Mutating a minibinder against a Paenibacillus Mrr domain protein

The target is a restriction endonuclease type IV Mrr domain-containing protein from Paenibacillus.

Target sequence: MNQEEKLFKKNLEETQRQIKHIRHYRTLNELKSMNPYAFEEYIADLYRRKGYKAKVTKRTGDGGKDIILTKDGVLSIVECKRYNETKVGRPEIQKFHSAIIDERAKEGFYITTGNFTNPAIDYVKDKPIRLINGNHLLKLIDEVS

Starting binder: QEIRGKISPEDLEKSDELLSIIEETMIIAYEKGNLKIFKAMESLLKRVIKAINDADTSNLDEFMRIARSKLAEVRQ

A model of the two together, with the target as the first chain:
């Protein structure tokens, strides 16, 4: 590879890294800024692209789930916490666990653009609950893009 | 870099598509040795980055037209 080709390839690779970084940074910030309904629909659409049937529920005092997912006859539920200045703690995850049981769902996904406390992480280790923080959410978005 | 404002979900999808078209056009331009189009896309990308950082979607449709035009040209 001659010197001109090496520089041309280097510039392309740097551009690709810039685009990926901008997408991640912009995506996370825009997700944090969405209104709650828009965020829930965005997450539902993400799961539809992963092959789920997804239905956003009405928030009429029926806390503990925002989205109902079905894939291959298996029921799952999602709770969304678009933004929280503090980490999502164990009490909120325990409430979600109760919702999984009440819905008789096989699994639940708790999704935030932020993070979880260590007690919340420890609580789910032997339970059908998947915690998805902002960085993990960005990886899921990349998988369906 | 900091993104200072909010971009609507619709404009978020448009900006993501725009970045994809720019990237595809640059890849094809690189493969064909078309430096003119490659440099045009580098310049457009700088404008898009600034628009995203400023949360200024007012020129998004114009950027899309430019990117689509260059993609069609480089595919020739």

All structures and mutation effects described here come from computed predictions, not from measurements.

Trial 1 makes K6A/E23K in the starting binder, our first incumbent. Binder Lys6, in a loop, has no steady target contact, while Glu23 on helix 1 hydrogen-bonds to target Gln16, lies against Gln16 and Ile19, and forms a salt bridge with Arg23. The variant is predicted to perform worse than the incumbent. It cannot be placed reliably, perhaps because lysine repels target Arg23.

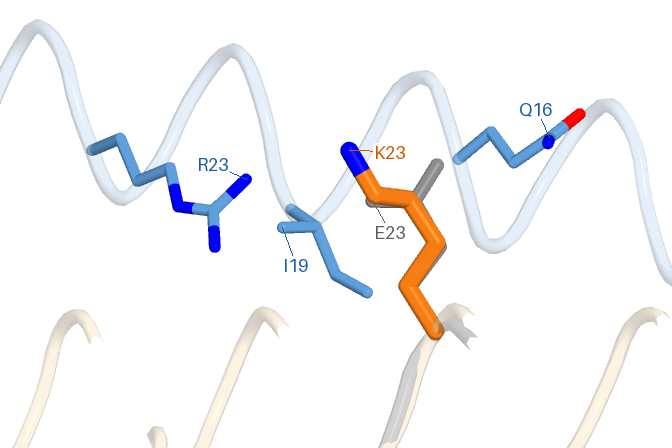
E23K laid onto the earlier pose, with the old side chain gray, the new one orange, and target Gln16, Ile19 and Arg23 blue. In every panel, a dashed line is a polar contact in that particular model; the description keeps to bonds found in a majority of the models.

Trial 2 is L12M/I52Y. Binder Leu12 on helix 1 grazes target Arg26, and binder Ile52 on helix 2 rests on target Ile22 and Arg26. The modelled interaction is roughly preserved, and the incumbent stays. The methionine meets target Arg26 and Glu30, adding a backbone hydrogen bond to Arg26, while the tyrosine keeps isoleucine's partners. Extra contacts need not improve a design.

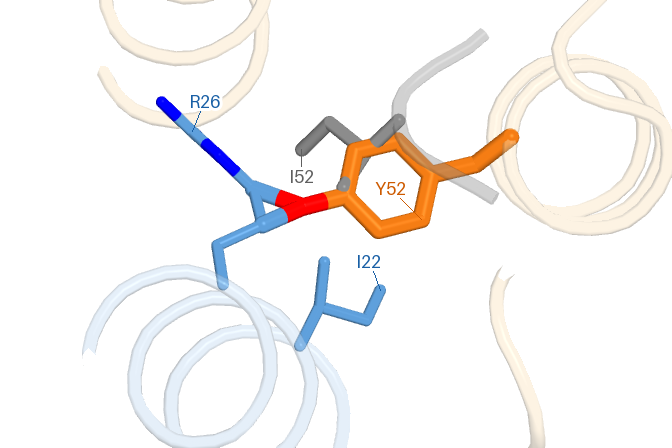
I52Y beside target Ile22 and Arg26.

Trial 3, L12V/M26Q, changes the same leucine and binder Met26, which lies against target Thr15. This binder is predicted to outbind the incumbent by a wide margin and replaces it. The valine settles against target Arg26, and the glutamine adds a hydrogen bond to Thr15. Either a snugger fit or a polar partner for the threonine could explain the gain.

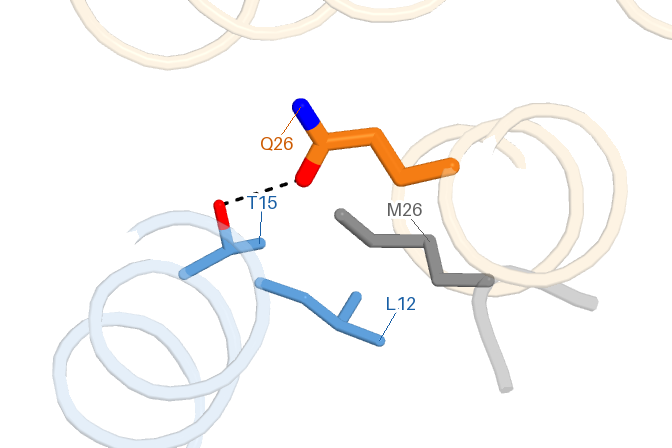
M26Q beside target Leu12 and Thr15.

Trial 4 is V12D/I52Y, where binder Val12 touches target Arg26 and binder Ile52 touches target Ile22. The pair greatly impairs predicted binding. The aspartate forms a salt bridge and a backbone hydrogen bond with target Arg26 but sits near the negative Glu30, while the tyrosine meets Ile22 and Arg26. Since I52Y was tolerated in trial 2, charge repulsion is the likelier cause.

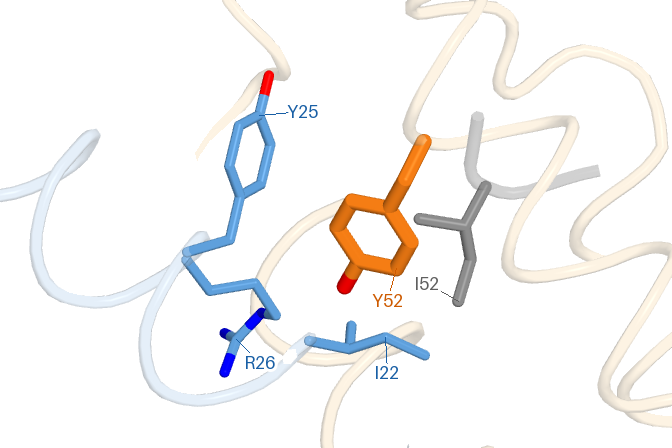
I52Y with target Ile22, Tyr25 and Arg26.

Trial 5, Q26M/E42T, replaces binder Gln26, hydrogen-bonded to target Thr15, and binder Glu42, which brushes target Asn11. The variant is computed to perform on par with the incumbent and is not kept. Methionine touches target Thr15 without the hydrogen bond, and the new threonine has no steady partner. That bond seems dispensable, hinting that valine mattered more in trial 3, although E42T clouds the comparison.

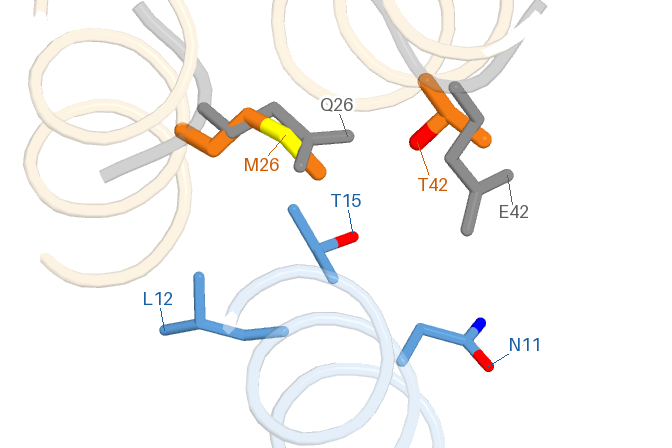
Q26M/E42T with target Asn11, Leu12 and Thr15.

Trial 6 makes F38L on helix 2, where binder Phe38 nestles against target Phe8, Asn11 and Leu12. The predicted interaction is greatly weakened, and no dependable pose emerges. Leucine is also hydrophobic, so this patch probably needs the ring's size and flat face.

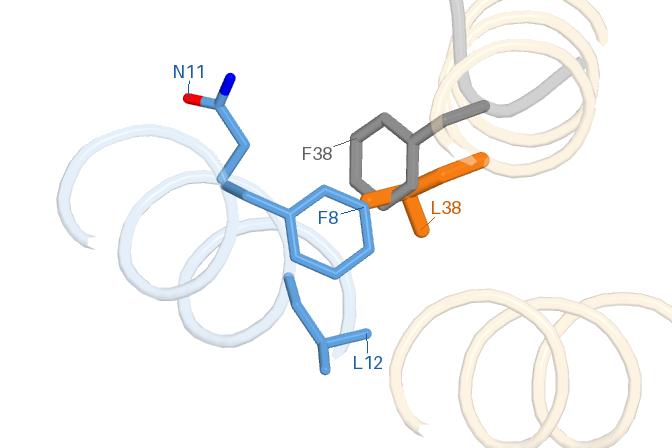
F38L with target Phe8, Asn11 and Leu12.

Trial 7 tests E23K alone. In the incumbent, binder Glu23 touches target Ile19 and pairs with Arg23. This binder is expected to underperform the incumbent badly. The lysine loses both partners and lies against target Gln16. A positive charge probably fits poorly so near target Arg23.

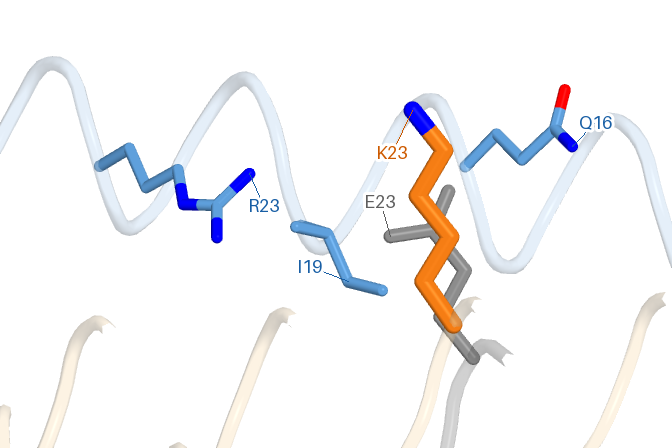
E23K with target Gln16, Ile19 and Arg23.

Trial 8, A29F, enlarges binder Ala29, which just reaches target Phe8. The mutation impairs predicted binding. The new ring still only skims that residue, while binder Glu23 trades its salt bridge with target Arg23 for contact with Gln16. These contacts do not clearly explain the loss.

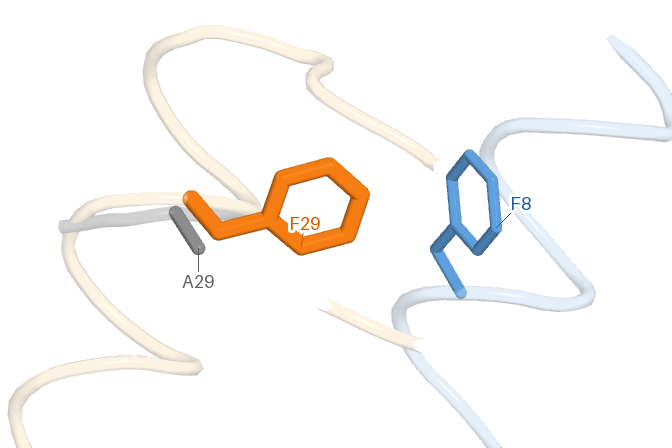
A29F beside target Phe8.

Trial 9 is S20E/L45Y. Binder Ser20 hydrogen-bonds to target Arg23, and binder Leu45 on helix 2 touches target Thr15. The variant is predicted to perform far worse than the incumbent. Its placement is uncertain. Glutamate may be too long for serine's place, or the tyrosine hydroxyl may be costly to bury.

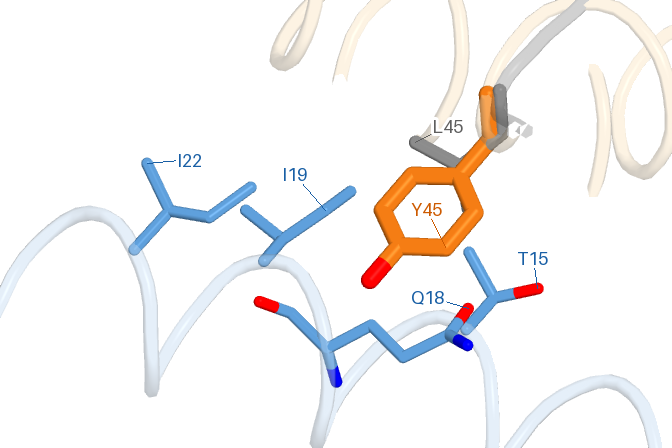
L45Y laid onto the earlier pose, with target Thr15, Gln18, Ile19 and Ile22.

Trial 10, E23I/I52K, replaces binder Glu23, next to target Ile19 and Arg23, and binder Ile52, next to target Ile22. The modelled interaction is much weakened, with no trustworthy pose. Removing a charge beside arginine and adding one beside isoleucine could both contribute.

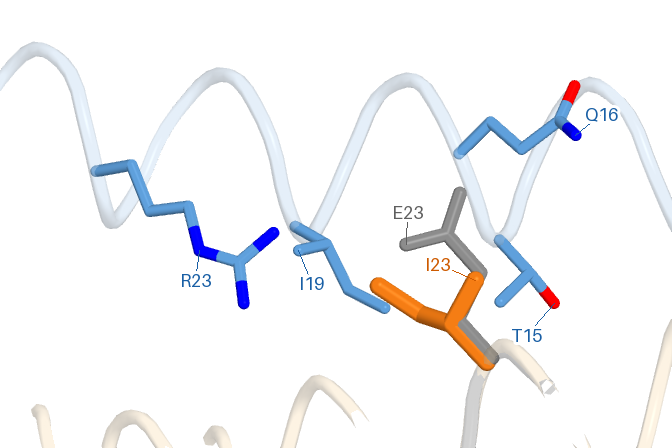
E23I laid onto the earlier pose, with target Thr15, Gln16, Ile19 and Arg23.

Trial 11 makes E2Q in the binder's opening loop, where Glu2 leans on target Tyr25. This binder is predicted to match the incumbent, which stays. The glutamine makes a backbone hydrogen bond to that tyrosine, and the charge here appears to matter little.

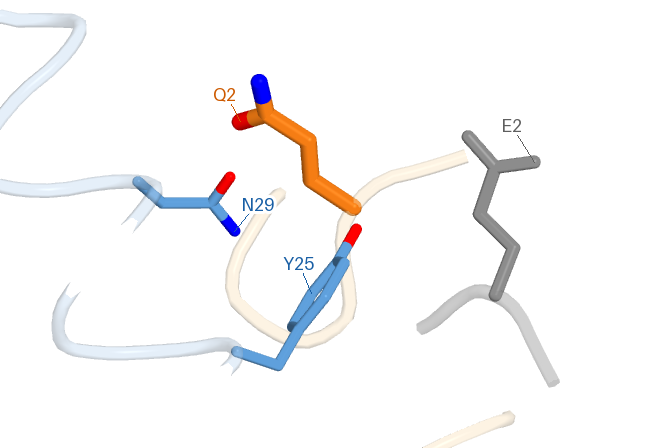
E2Q with target Tyr25 and Asn29, the old binder laid onto the new pose.

Trial 12 is D16N/L19S, on helix 1. Binder Asp16 holds target Arg23 through a salt bridge and a backbone hydrogen bond, and binder Leu19 covers target Ile19 and Ile22. The pair severely impairs computed binding and leaves the pose unresolved. Small, polar serine probably covers the isoleucines poorly, though its effect cannot be separated from that of D16N.

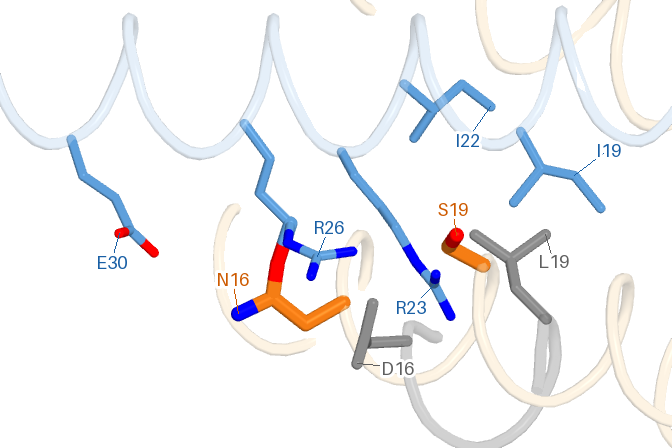
D16N/L19S with target Ile19, Ile22, Arg23, Arg26 and Glu30.

Trial 13, S20T/E23N, alters binder Ser20 and Glu23, both partners of target Arg23. The variant is predicted to perform worse than the incumbent. Threonine keeps serine's hydrogen bond, while asparagine touches target Ile19 but makes no salt bridge. The shorter, neutral side chain at binder position 23 is the likelier cause.

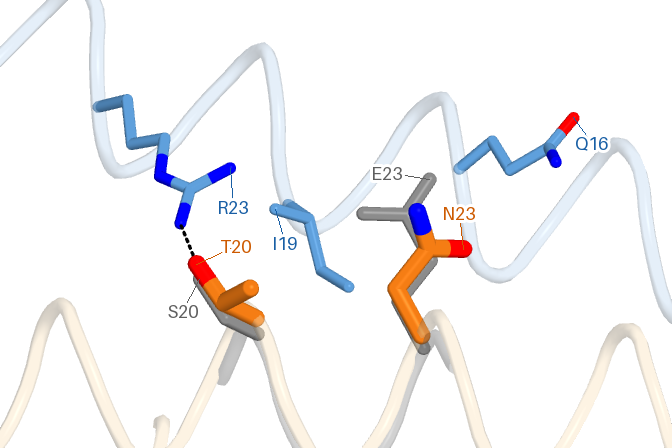
S20T/E23N with target Gln16, Ile19 and Arg23.

Trial 14 is D16N/E23D, at binder residues that each form a salt bridge with target Arg23. The predicted interaction is greatly weakened, and the binder finds no reliable placement. Aspartate keeps glutamate's charge, so reach may matter at position 23, but D16N could also be responsible.

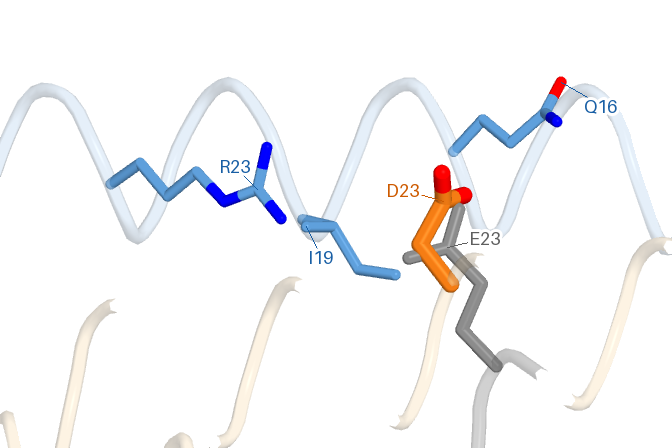
E23D with target Gln16, Ile19 and Arg23.

Trial 15 makes L45F, where binder Leu45 touches target Thr15. This binder is predicted to outbind the incumbent and takes its place. The ring spans target Thr15, Gln18 and Ile19, and that broader packing likely explains the gain. Tyrosine's showing in trial 9 may therefore reflect its hydroxyl or the accompanying S20E. Binder Glu23 also exchanges its salt bridge for a hydrogen bond to target Gln16, so the bridge itself seems not to be essential.

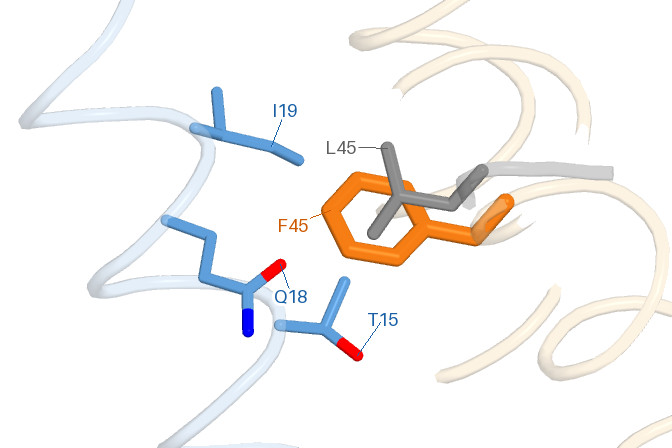
L45F with target Thr15, Gln18 and Ile19.

Trial 16, I7L, changes a binder loop residue in glancing contact with target Arg26. The mutation hardly moves predicted binding and is not kept. Leucine's contact is just as marginal, which probably makes the difference in shape unimportant.

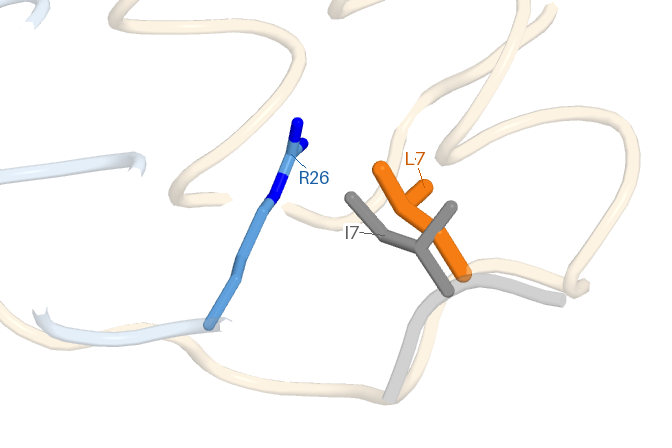
I7L beside target Arg26.

Trial 17 is D16F/F45I. Binder Asp16 pairs with target Arg23, and binder Phe45 covers target Thr15, Gln18 and Ile19. The variant is computed to perform far worse than the incumbent and has no credible pose. Isoleucine may lack the ring's reach, and phenylalanine may crowd position 16.

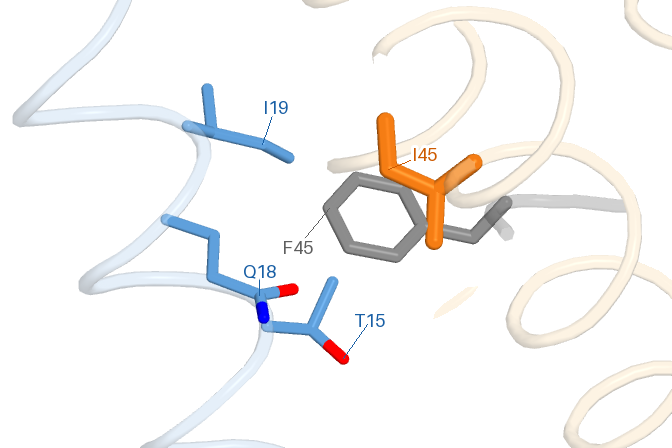
F45I with target Thr15, Gln18 and Ile19.

Trial 18, D16L/I27K, replaces binder Asp16, still paired with target Arg23, and binder Ile27, which touches target Leu12. The predicted interaction is strengthened, and the variant becomes the incumbent. The new leucine lies across target Ile19, Ile22 and Arg23, and the lysine keeps contact with target Leu12. The pose shifts, bringing binder Ile7 and Val12 onto target Tyr25. Covering the isoleucines plausibly outweighs the lost salt bridge, although neither mutation is tested alone.

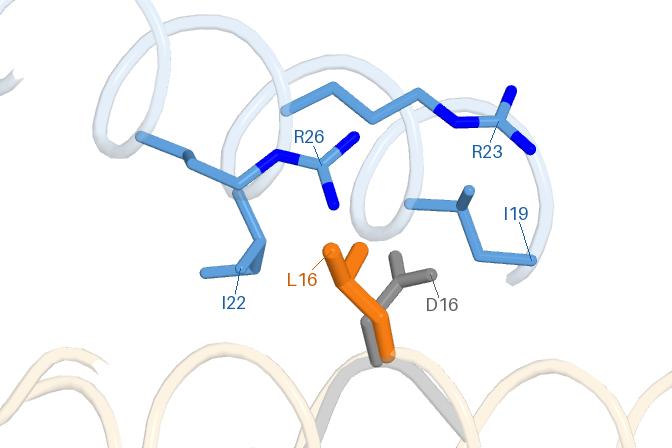
D16L with target Ile19, Ile22, Arg23 and Arg26, the old binder laid onto the new pose.

This incumbent is the best design overall. It carries L12V/D16L/M26Q/I27K/L45F, has a confidently modelled interface, and is predicted to bind far better than the start.

Final binder: QEIRGKISPEDVEKSLELLSIIEETQKIAYEKGNLKIFKAMESLFKRVIKAINDADTSNLDEFMRIARSKLAEVRQ

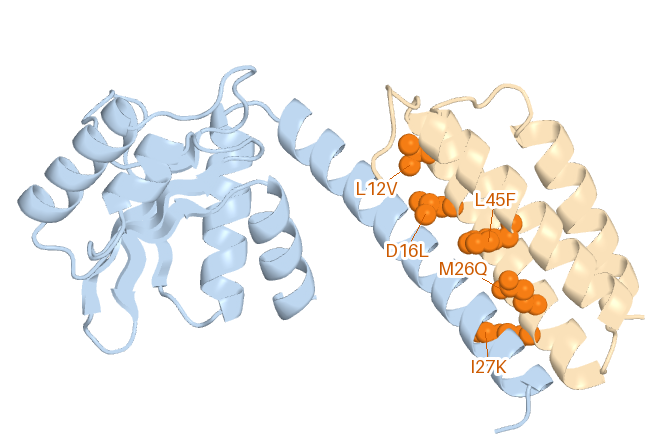
The final complex, with the target pale blue, the binder pale orange, and side chains that differ from the start as orange spheres.

Against this target, the predictions favor hydrophobic cover along its helical face. On the binder, that means phenylalanine at 38 against target Phe8, and another at 45 near target Thr15 and Gln18; leucine does worse at both. Evidence from paired mutations also supports leucines at binder positions 16 and 19, over target Ile19 and its neighbors, and valine at 12, beside target Tyr25 and Arg26. Binder position 23 favors glutamate, which can reach target Gln16 or Arg23. Binder position 26 appears to accept glutamine or methionine, and loop positions 2 and 7 tolerate conservative changes.

The predictions disfavor lysine at binder position 23 and phenylalanine at 29. Less certainly, because these mutations came in pairs, they also disfavor shorter side chains at 23, serine at 19, and aspartate at 12, where a salt bridge to target Arg26 brings a negative charge close to target Glu30.